Reading the interface of a cytochrome c minibinder

The starting design is a minibinder of 94 residues that rests its first and third helices against a cytochrome c from Pseudomonadota.

Target sequence: MKTQLALPTLLLTFAAMWSAPIHAAEADGRQLVEMPPEARAELRAEMLDFQTALHLIVGALAEQQFATAAEIGETKMGISAMGRHRNAAPNARPGMFMPNDMHAIARSMHTASSDFAKTAKSGDTSKALSSLSAVTGTCVACHRSYRIQ

Starting binder sequence: EDSKTLKLDNGYEIVIKNLNLSEESYKKALILLFDLFEMPPKEVDKGKKEIQEKLEEYGFEGIELKEIDVDSDDFTKLLEIFLKGYMKKLKEEN

Backbone model:
């Protein structure tokens, strides 16, 4: 009878140990940005399109397809891409709900992407990658500072 | 030649002049116009005035932002004029 009491006590302590690490993942220091569901959906769609564009840019640069990389950068991420939400109602425009500093980073991403497109046309891979690093730096600045969920 | 007529949905016409400016001027203008597009409604009237003044400082003439509803297709037409101008200067200067 005494040996069965020792086993249940050990199992309970193991269960408590397995539970604790899960709760530590909620210590998220990013600022929550509240926006309507329609604006969140538009922003998520835009983020997926930027991820696709970055993948295609890196692939184009790896093949020395500098004009292709430049075109993708300008049309998908650059200043030319800023009109994406033009037909959306105000509650579906993510920028309407961004804090000023977050909105400024979003502008910087578009300008850095247009600068990348100009740099990529030079045909120098090292300079193109350095300029692309500035683009991805804006992604890091925003994604390490803000969350929408 | 260096002008574009923006015909608004209500029939009013805005003639935007002095459009042969630099890529940099167009870049700055587009940033301001997109900021206006995403501006909270309470701030839009003041924003139109401030942005109008800056566009004039850059050299653009005849823009009448007060006549353009930012939520309308008329504002989209304005953006298209400036996007086309930017793309043209991007080609010419690179």
């Amino acid at each position: 009878m005494k040996t069965q009491l020792a086993l249940p006590t050990l199992l309970l302590t193991f269960a408590a140990m397995w539970s604790a690490p899960i709760h530590a993942a909620e210590a998220d220091g990013r600022q929550l940005v509240e926006m309507p569901p329609e604006a969140r959906a538009e922003l998520r769609a835009e983020m997926l399109d930027f991820q696709t564009a970055l993948h295609l840019i890196v692939g184009a640069l790896a093949e020395q397809q500098f004009a292709t990389a430049a075109e993708i950068g300008e049309t998908k991420m650059g200043i030319s891409a800023m009109g994406r939400h033009r037909n959306a109602a105000p509650n579906a425009r993510p920028g309407m709900f961004m804090p000023n500093d977050m909105h400024a980073i979003a502008r910087s991403m578009h300008t850095a992407s247009s600068d990348f497109a100009k740099t990529a046309k030079s045909g120098d891979t090292s300079k193109a990658l350095s300029s692309l690093s500035a683009v991805t730096g804006t992604c890091v600045a925003c994604h390490r500072s803000y969350r929408i969920q | 030649e260096d002008s574009k007529t923006l015909k608004l949905d209500n029939g009013y016409e805005i003639v935007i002049k002095n459009l042969n400016l630099s890529e940099e001027s167009y870049k700055k203008a587009l940033i301001l116009l997109f900021d206006l597009f995403e501006m909270p409604p309470k701030e839009v009237d003041k924003g139109k005035k401030e942005i109008q003044e800056k566009l004039e400082e850059y050299g653009f003439e005849g823009i009448e932002l007060k006549e353009i509803d930012v939520d309308s297709d008329d504002f989209t037409k304005l953006l298209e004029i400036f996007l086309k101008g930017y793309m043209k200067k991007l080609k010419e200067e690179n």

All structures here are computed, and candidates are judged by their predicted interfaces, with no affinity ever measured.

From the binder's first helix, K27 and L30 lean on target I79, while F34 and F37 cover a target loop around M82, G83 and R86. Binder E38 hydrogen bonds to target H103, and binder E23, D35 and D71 form salt bridges with target K118, R107 and R93, respectively. The third helix meets target E74, I79 and R86. Edits always refer to binder residues.

What happens with Y86→D, which replaces a third-helix tyrosine lying against target I79? The predicted effect is strongly negative. The model finds no reliable placement for the binder, so there are no new contacts to read. A short, charged aspartate is probably a poor cover for isoleucine, and it may also be repelled by target E74.

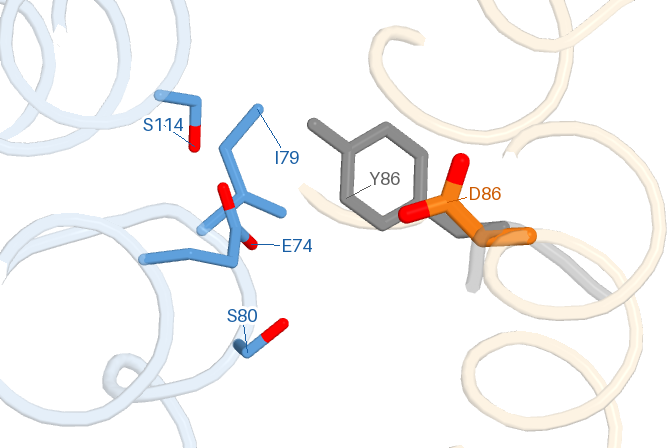
Y86→D laid onto the earlier design's pose, with the old side chain gray, the new one orange and target E74, I79, S80 and S114 blue. Throughout, dashed lines are the polar contacts of just the one model drawn; the description keeps to bonds found in a majority of the models.

How does E38→N + Y86→N + L90→M fare, given that E38 meets target G95 and H103, Y86 meets target I79 and L90 meets target E74? This candidate ranks lower than the start. N38 stays against G95 but loses the hydrogen bond to H103, N86 trades I79 for a hydrogen bond to target S80, and M90 remains at E74. Losing the tyrosine ring is a plausible cause, though the edits cannot be separated here.

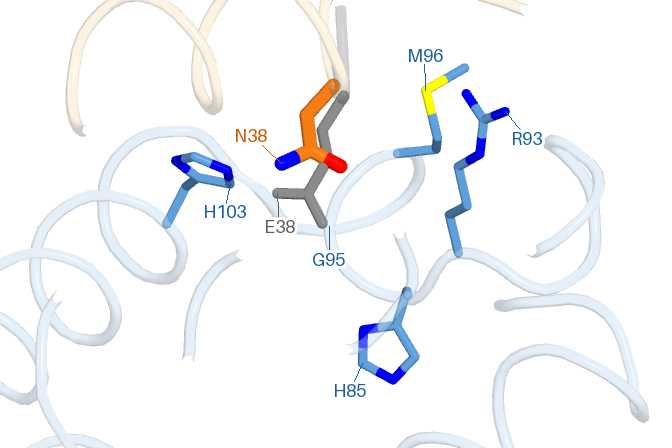
E38→N with target H85, R93, G95, M96 and H103.

Consider E38→F + D73→Y + L83→R. E38 hydrogen bonds to target H103, while in the third helix D73 has no lasting target contact and L83 grazes target I79 and S80. What follows? The combination is predicted to be highly deleterious. No dependable pose emerges, so contacts cannot identify the cause, although arginine might be awkward beside the hydrophobic I79.

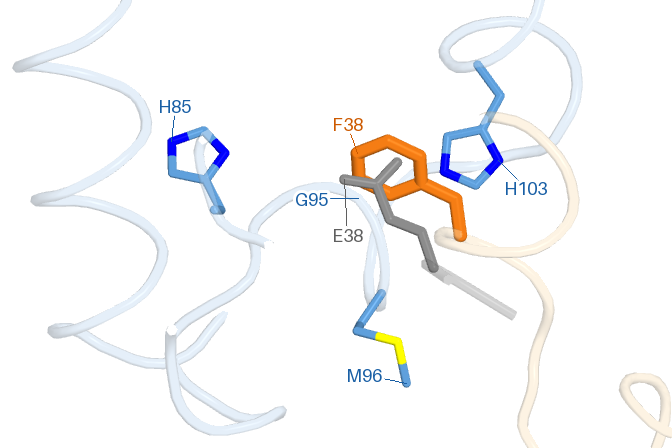
E38→F with target H85, G95, M96 and H103.

What about D35→N + F37→I + T76→Y? D35 pairs with target R107, F37 lies against target H85, R86 and R93, and T76 touches R86. These edits are predicted to impair binding severely. N35 still touches R107 but cannot form the salt bridge. I37 keeps R86 and a backbone hydrogen bond to R93 while losing the other packing, and Y76 stays on R86. The missing charge pair and reduced loop coverage may both matter.

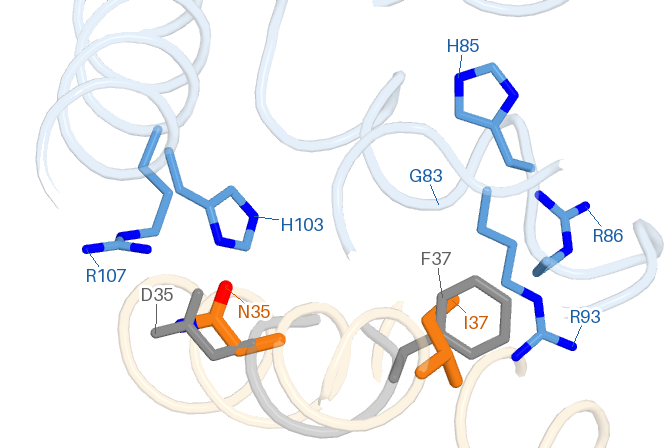
F37→I and D35→N with target H85, R86, R93 and R107.

How does K27→Y, at a first-helix lysine resting on target I79, compare with the start? It ranks lower. The tyrosine keeps I79 and also reaches target T111, so the contacts do not explain the decline. Touching more of the target is no guarantee of a better prediction.

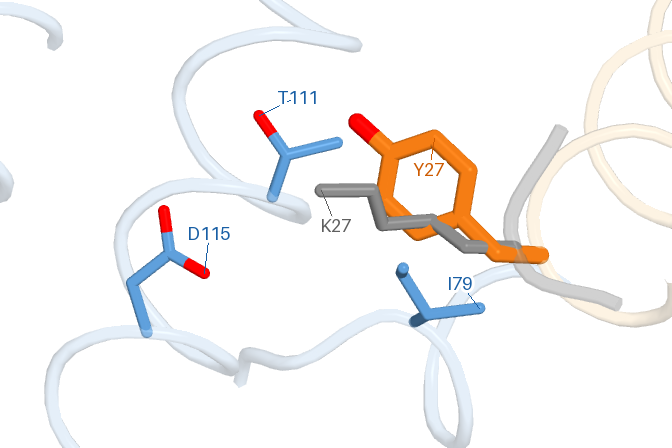
K27→Y with target I79, T111 and D115.

What does T76→V do on its own, where the threonine sits against target R86? The predicted effect is positive, and this becomes the best design so far. V76 still touches R86. Valine has nearly the shape of threonine, with a methyl in place of the hydroxyl, and may better suit the hydrocarbon stretch of the arginine. Elsewhere, binder E38 settles against target H103, while some contacts disappear, including the salt bridge from binder D71 to target R93.

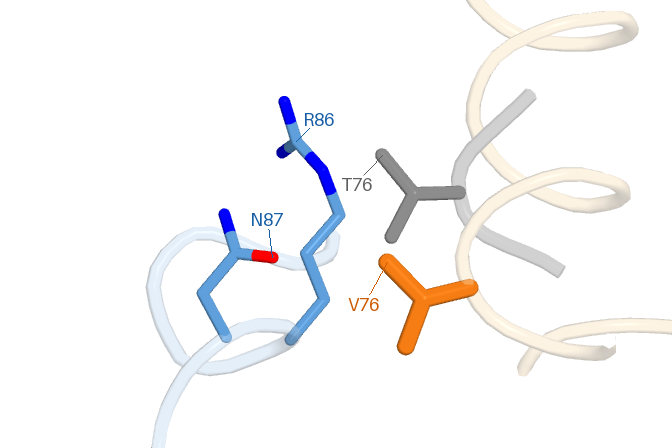
T76→V with target R86 and N87.

With V76 carried forward, what comes of E38→N alone? The glutamate now touches target G95, M96 and H103 and hydrogen bonds to the histidine. The edit is predicted to be deleterious. N38 keeps G95 and hydrogen bonds to the backbone of M96, but no longer reaches H103. In this setting, the shorter side chain may give up more than it gains.

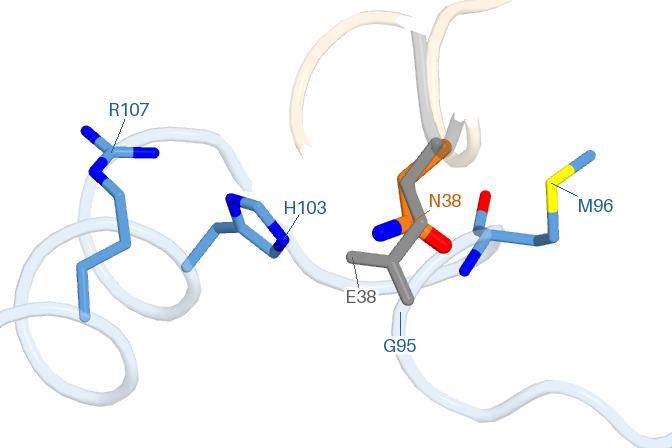
E38→N with target G95, M96, H103 and R107.

And E38→Y, replacing that same glutamate beside target G95, M96 and H103? It is predicted to be neutral, so E38 stays. Tyrosine touches the same residues without the hydrogen bond, which suggests that neither that bond nor the negative charge is essential.

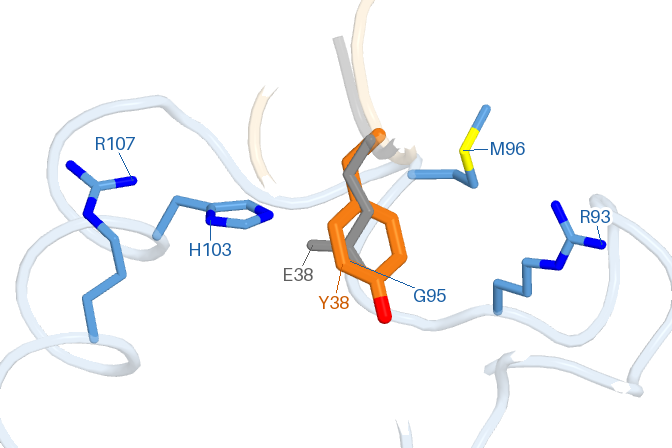
E38→Y with target G95, M96 and H103.

Where does F34→Y + F37→Q + D71→N rank? F34 covers target M82 and G83, F37 lies against target R86 and R93, and D71, in a binder loop, now lacks a steady partner. The candidate ranks higher, and its edits all join V76 in the best design so far. Y34 preserves the ring's contacts. Q37 touches both arginines, hydrogen bonds to the backbone of R86 and has a backbone hydrogen bond with R93, while N71 also hydrogen bonds to R93. Amides probably suit this loop's polar groups, but no edit can be credited individually.

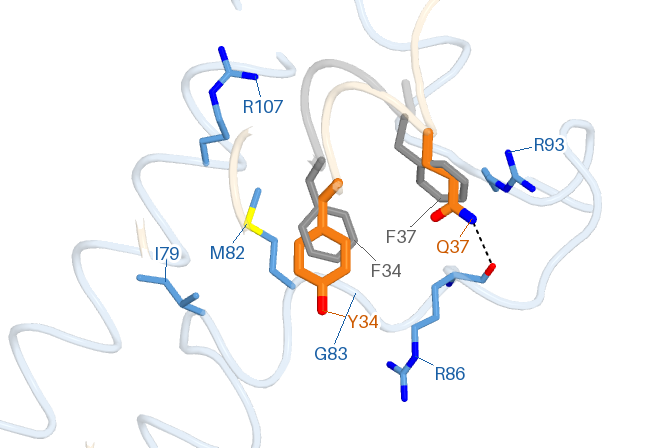
F37→Q and F34→Y with target M82, G83, R86 and R93.

What is the effect of E80→D, which shortens a third-helix acid paired with target R86? The ranking hardly moves, and E80 is retained. Aspartate forms the same salt bridge, perhaps because the long, flexible arginine can meet either acid.

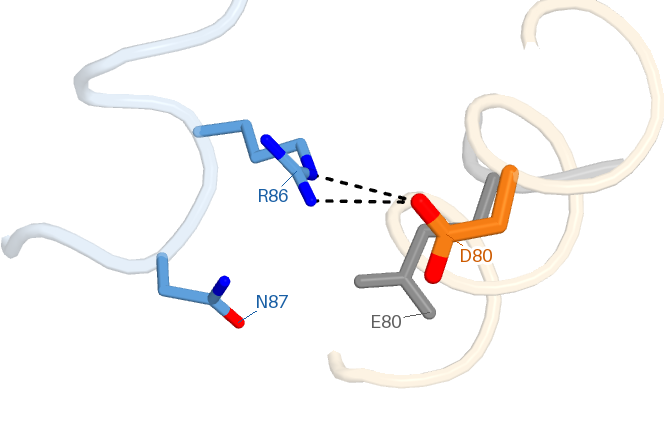
E80→D with target R86 and N87.

How does Y86→M fare, now that the tyrosine both touches target I79 and hydrogen bonds to target E74? It is predicted to impair binding greatly. Methionine contacts target I79 and S80 but loses the hydrogen bond, and binder K27 ends up near the like-charged target K118. Together with the earlier replacements, this suggests that hydrophobicity alone is insufficient and that the rigid ring with its hydroxyl matters.

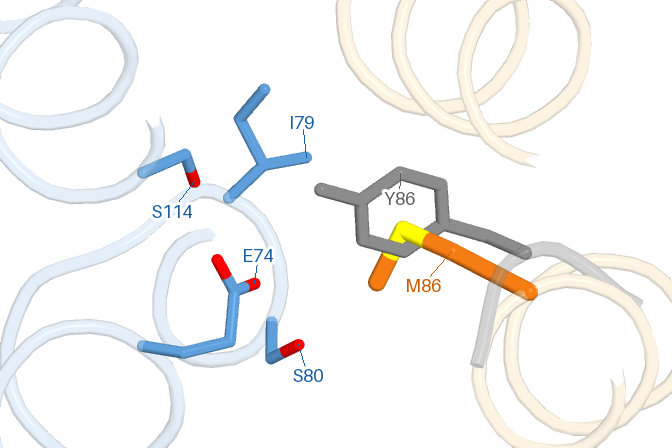
Y86→M with target E74, I79, S80 and S114.

What results from Y34→L + E38→P + L90→Y? Y34 covers target M82 and G83, E38 meets target G95 and H103, and L90 touches target E74. The candidate ranks far lower. L34 keeps its partners, P38 touches only target M96, and Y90 adds target K118, but binder Q37 loses its hold on target R93. Proline lacks a backbone NH and may distort the first helix next to Q37, although the other edits could contribute.

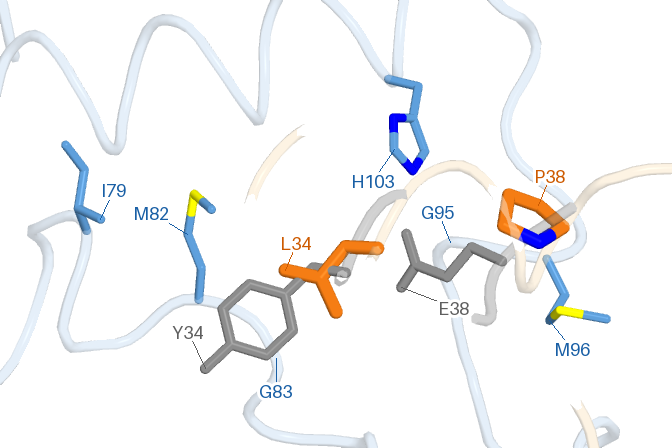
E38→P and Y34→L with target M82, G83, G95, M96 and H103.

What does E38→N do in the design carrying Y34, Q37 and N71, where the glutamate touches target G95 and hydrogen bonds to target H103? Here it is predicted to be neutral and is not adopted. N38 lies against target G95 and M96 and again loses H103. The same edit was unfavorable earlier, so its cost appears to depend on the surrounding residues.

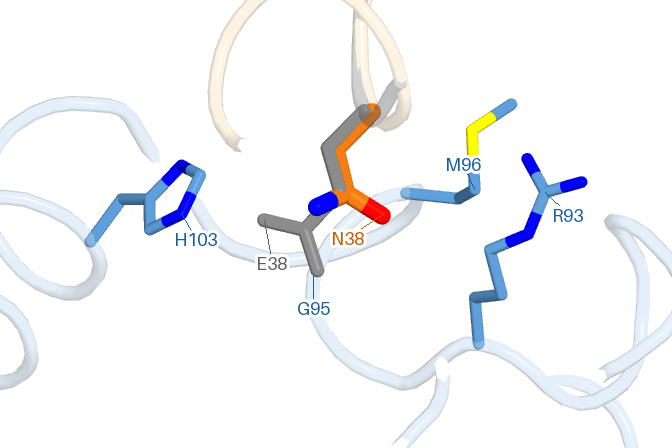
E38→N with target R93, G95, M96 and H103.

How about E38→N + L79→Y + M87→K? E38 meets target G95 and H103 as before, while in the third helix L79 touches target R86 and M87 just brushes target S80. The combination is predicted to improve binding and becomes the best design so far. N38 hydrogen bonds to the backbone of target M96, and Y79 keeps R86 while hydrogen bonding to the backbone of target M82. K87 remains peripheral, and binder Y34 now reaches target H103 and R107. Since E38→N alone was neutral, the gain likely involves the other edits, with Y79's new bond a plausible but unproven source.

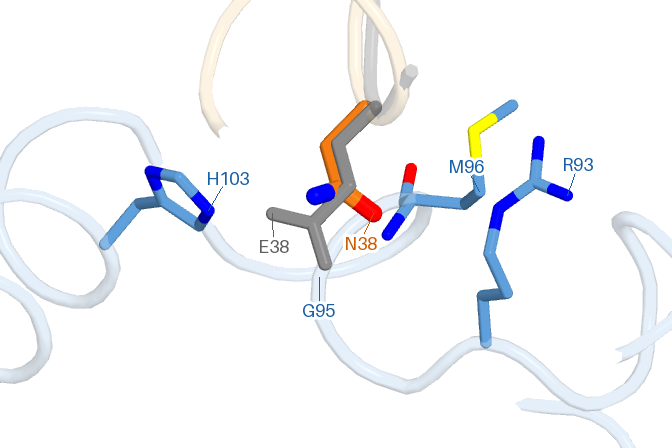
E38→N with target R93, G95, M96 and H103.

What happens with N38→L, replacing an asparagine that touches target G95 and hydrogen bonds to the backbone of target M96? The predicted effect is negligible, so N38 stays. Leucine gives up the hydrogen bond but touches target R93, G95, M96 and H103, and the broader packing may offset the loss.

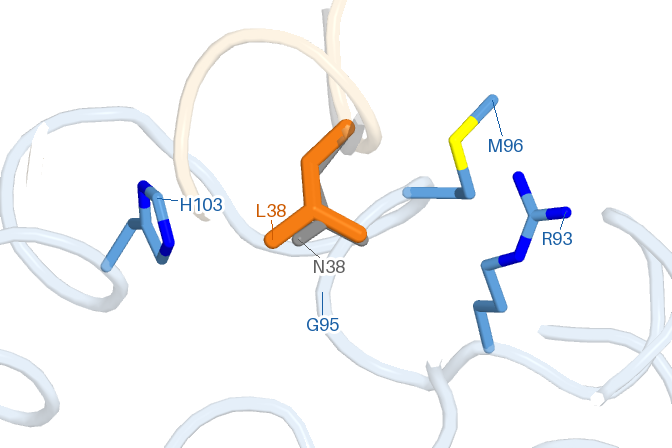
N38→L with target R93, G95, M96 and H103.

The best design overall carries F34→Y + F37→Q + E38→N + D71→N + T76→V + L79→Y + M87→K. It ranks far higher than the start, and its interface is predicted with confidence.

Final binder sequence: EDSKTLKLDNGYEIVIKNLNLSEESYKKALILLYDLQNMPPKEVDKGKKEIQEKLEEYGFEGIELKEIDVNSDDFVKLYEIFLKGYKKKLKEEN

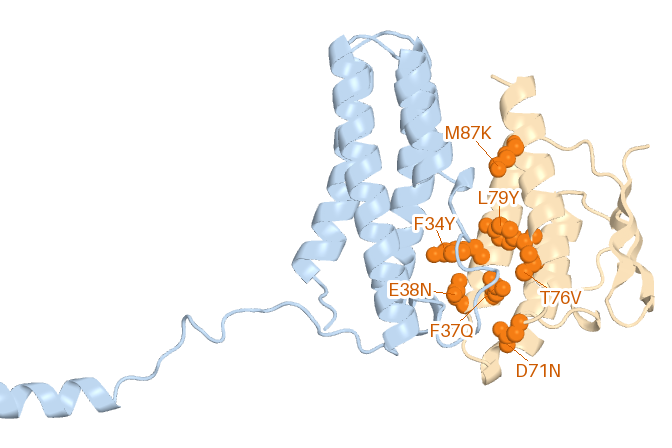
The whole final complex, with the target pale blue, the binder pale orange and the side chains that differ from the start as orange spheres.

For this target, the predictions favor a tyrosine at binder position 86, covering target I79 and hydrogen bonding to target E74. They also favor close engagement of the target loop from M82 to R93. Valine at binder position 76 helps on its own, while Y34, Q37, N71 and Y79 are supported only as parts of combinations, supplying rings for packing and polar groups for hydrogen bonds. The final design pairs binder acids E23, D35 and E80 with target K118, R107 and R86, and either acid serves at position 80. Binder position 38 accepts varied side chains, depending on its neighbors.

The predictions argue against replacing binder Y86 or putting tyrosine at position 27. Proline at 38, arginine at 83 and removal of the charge at 35 also call for caution, though each appears only alongside other edits.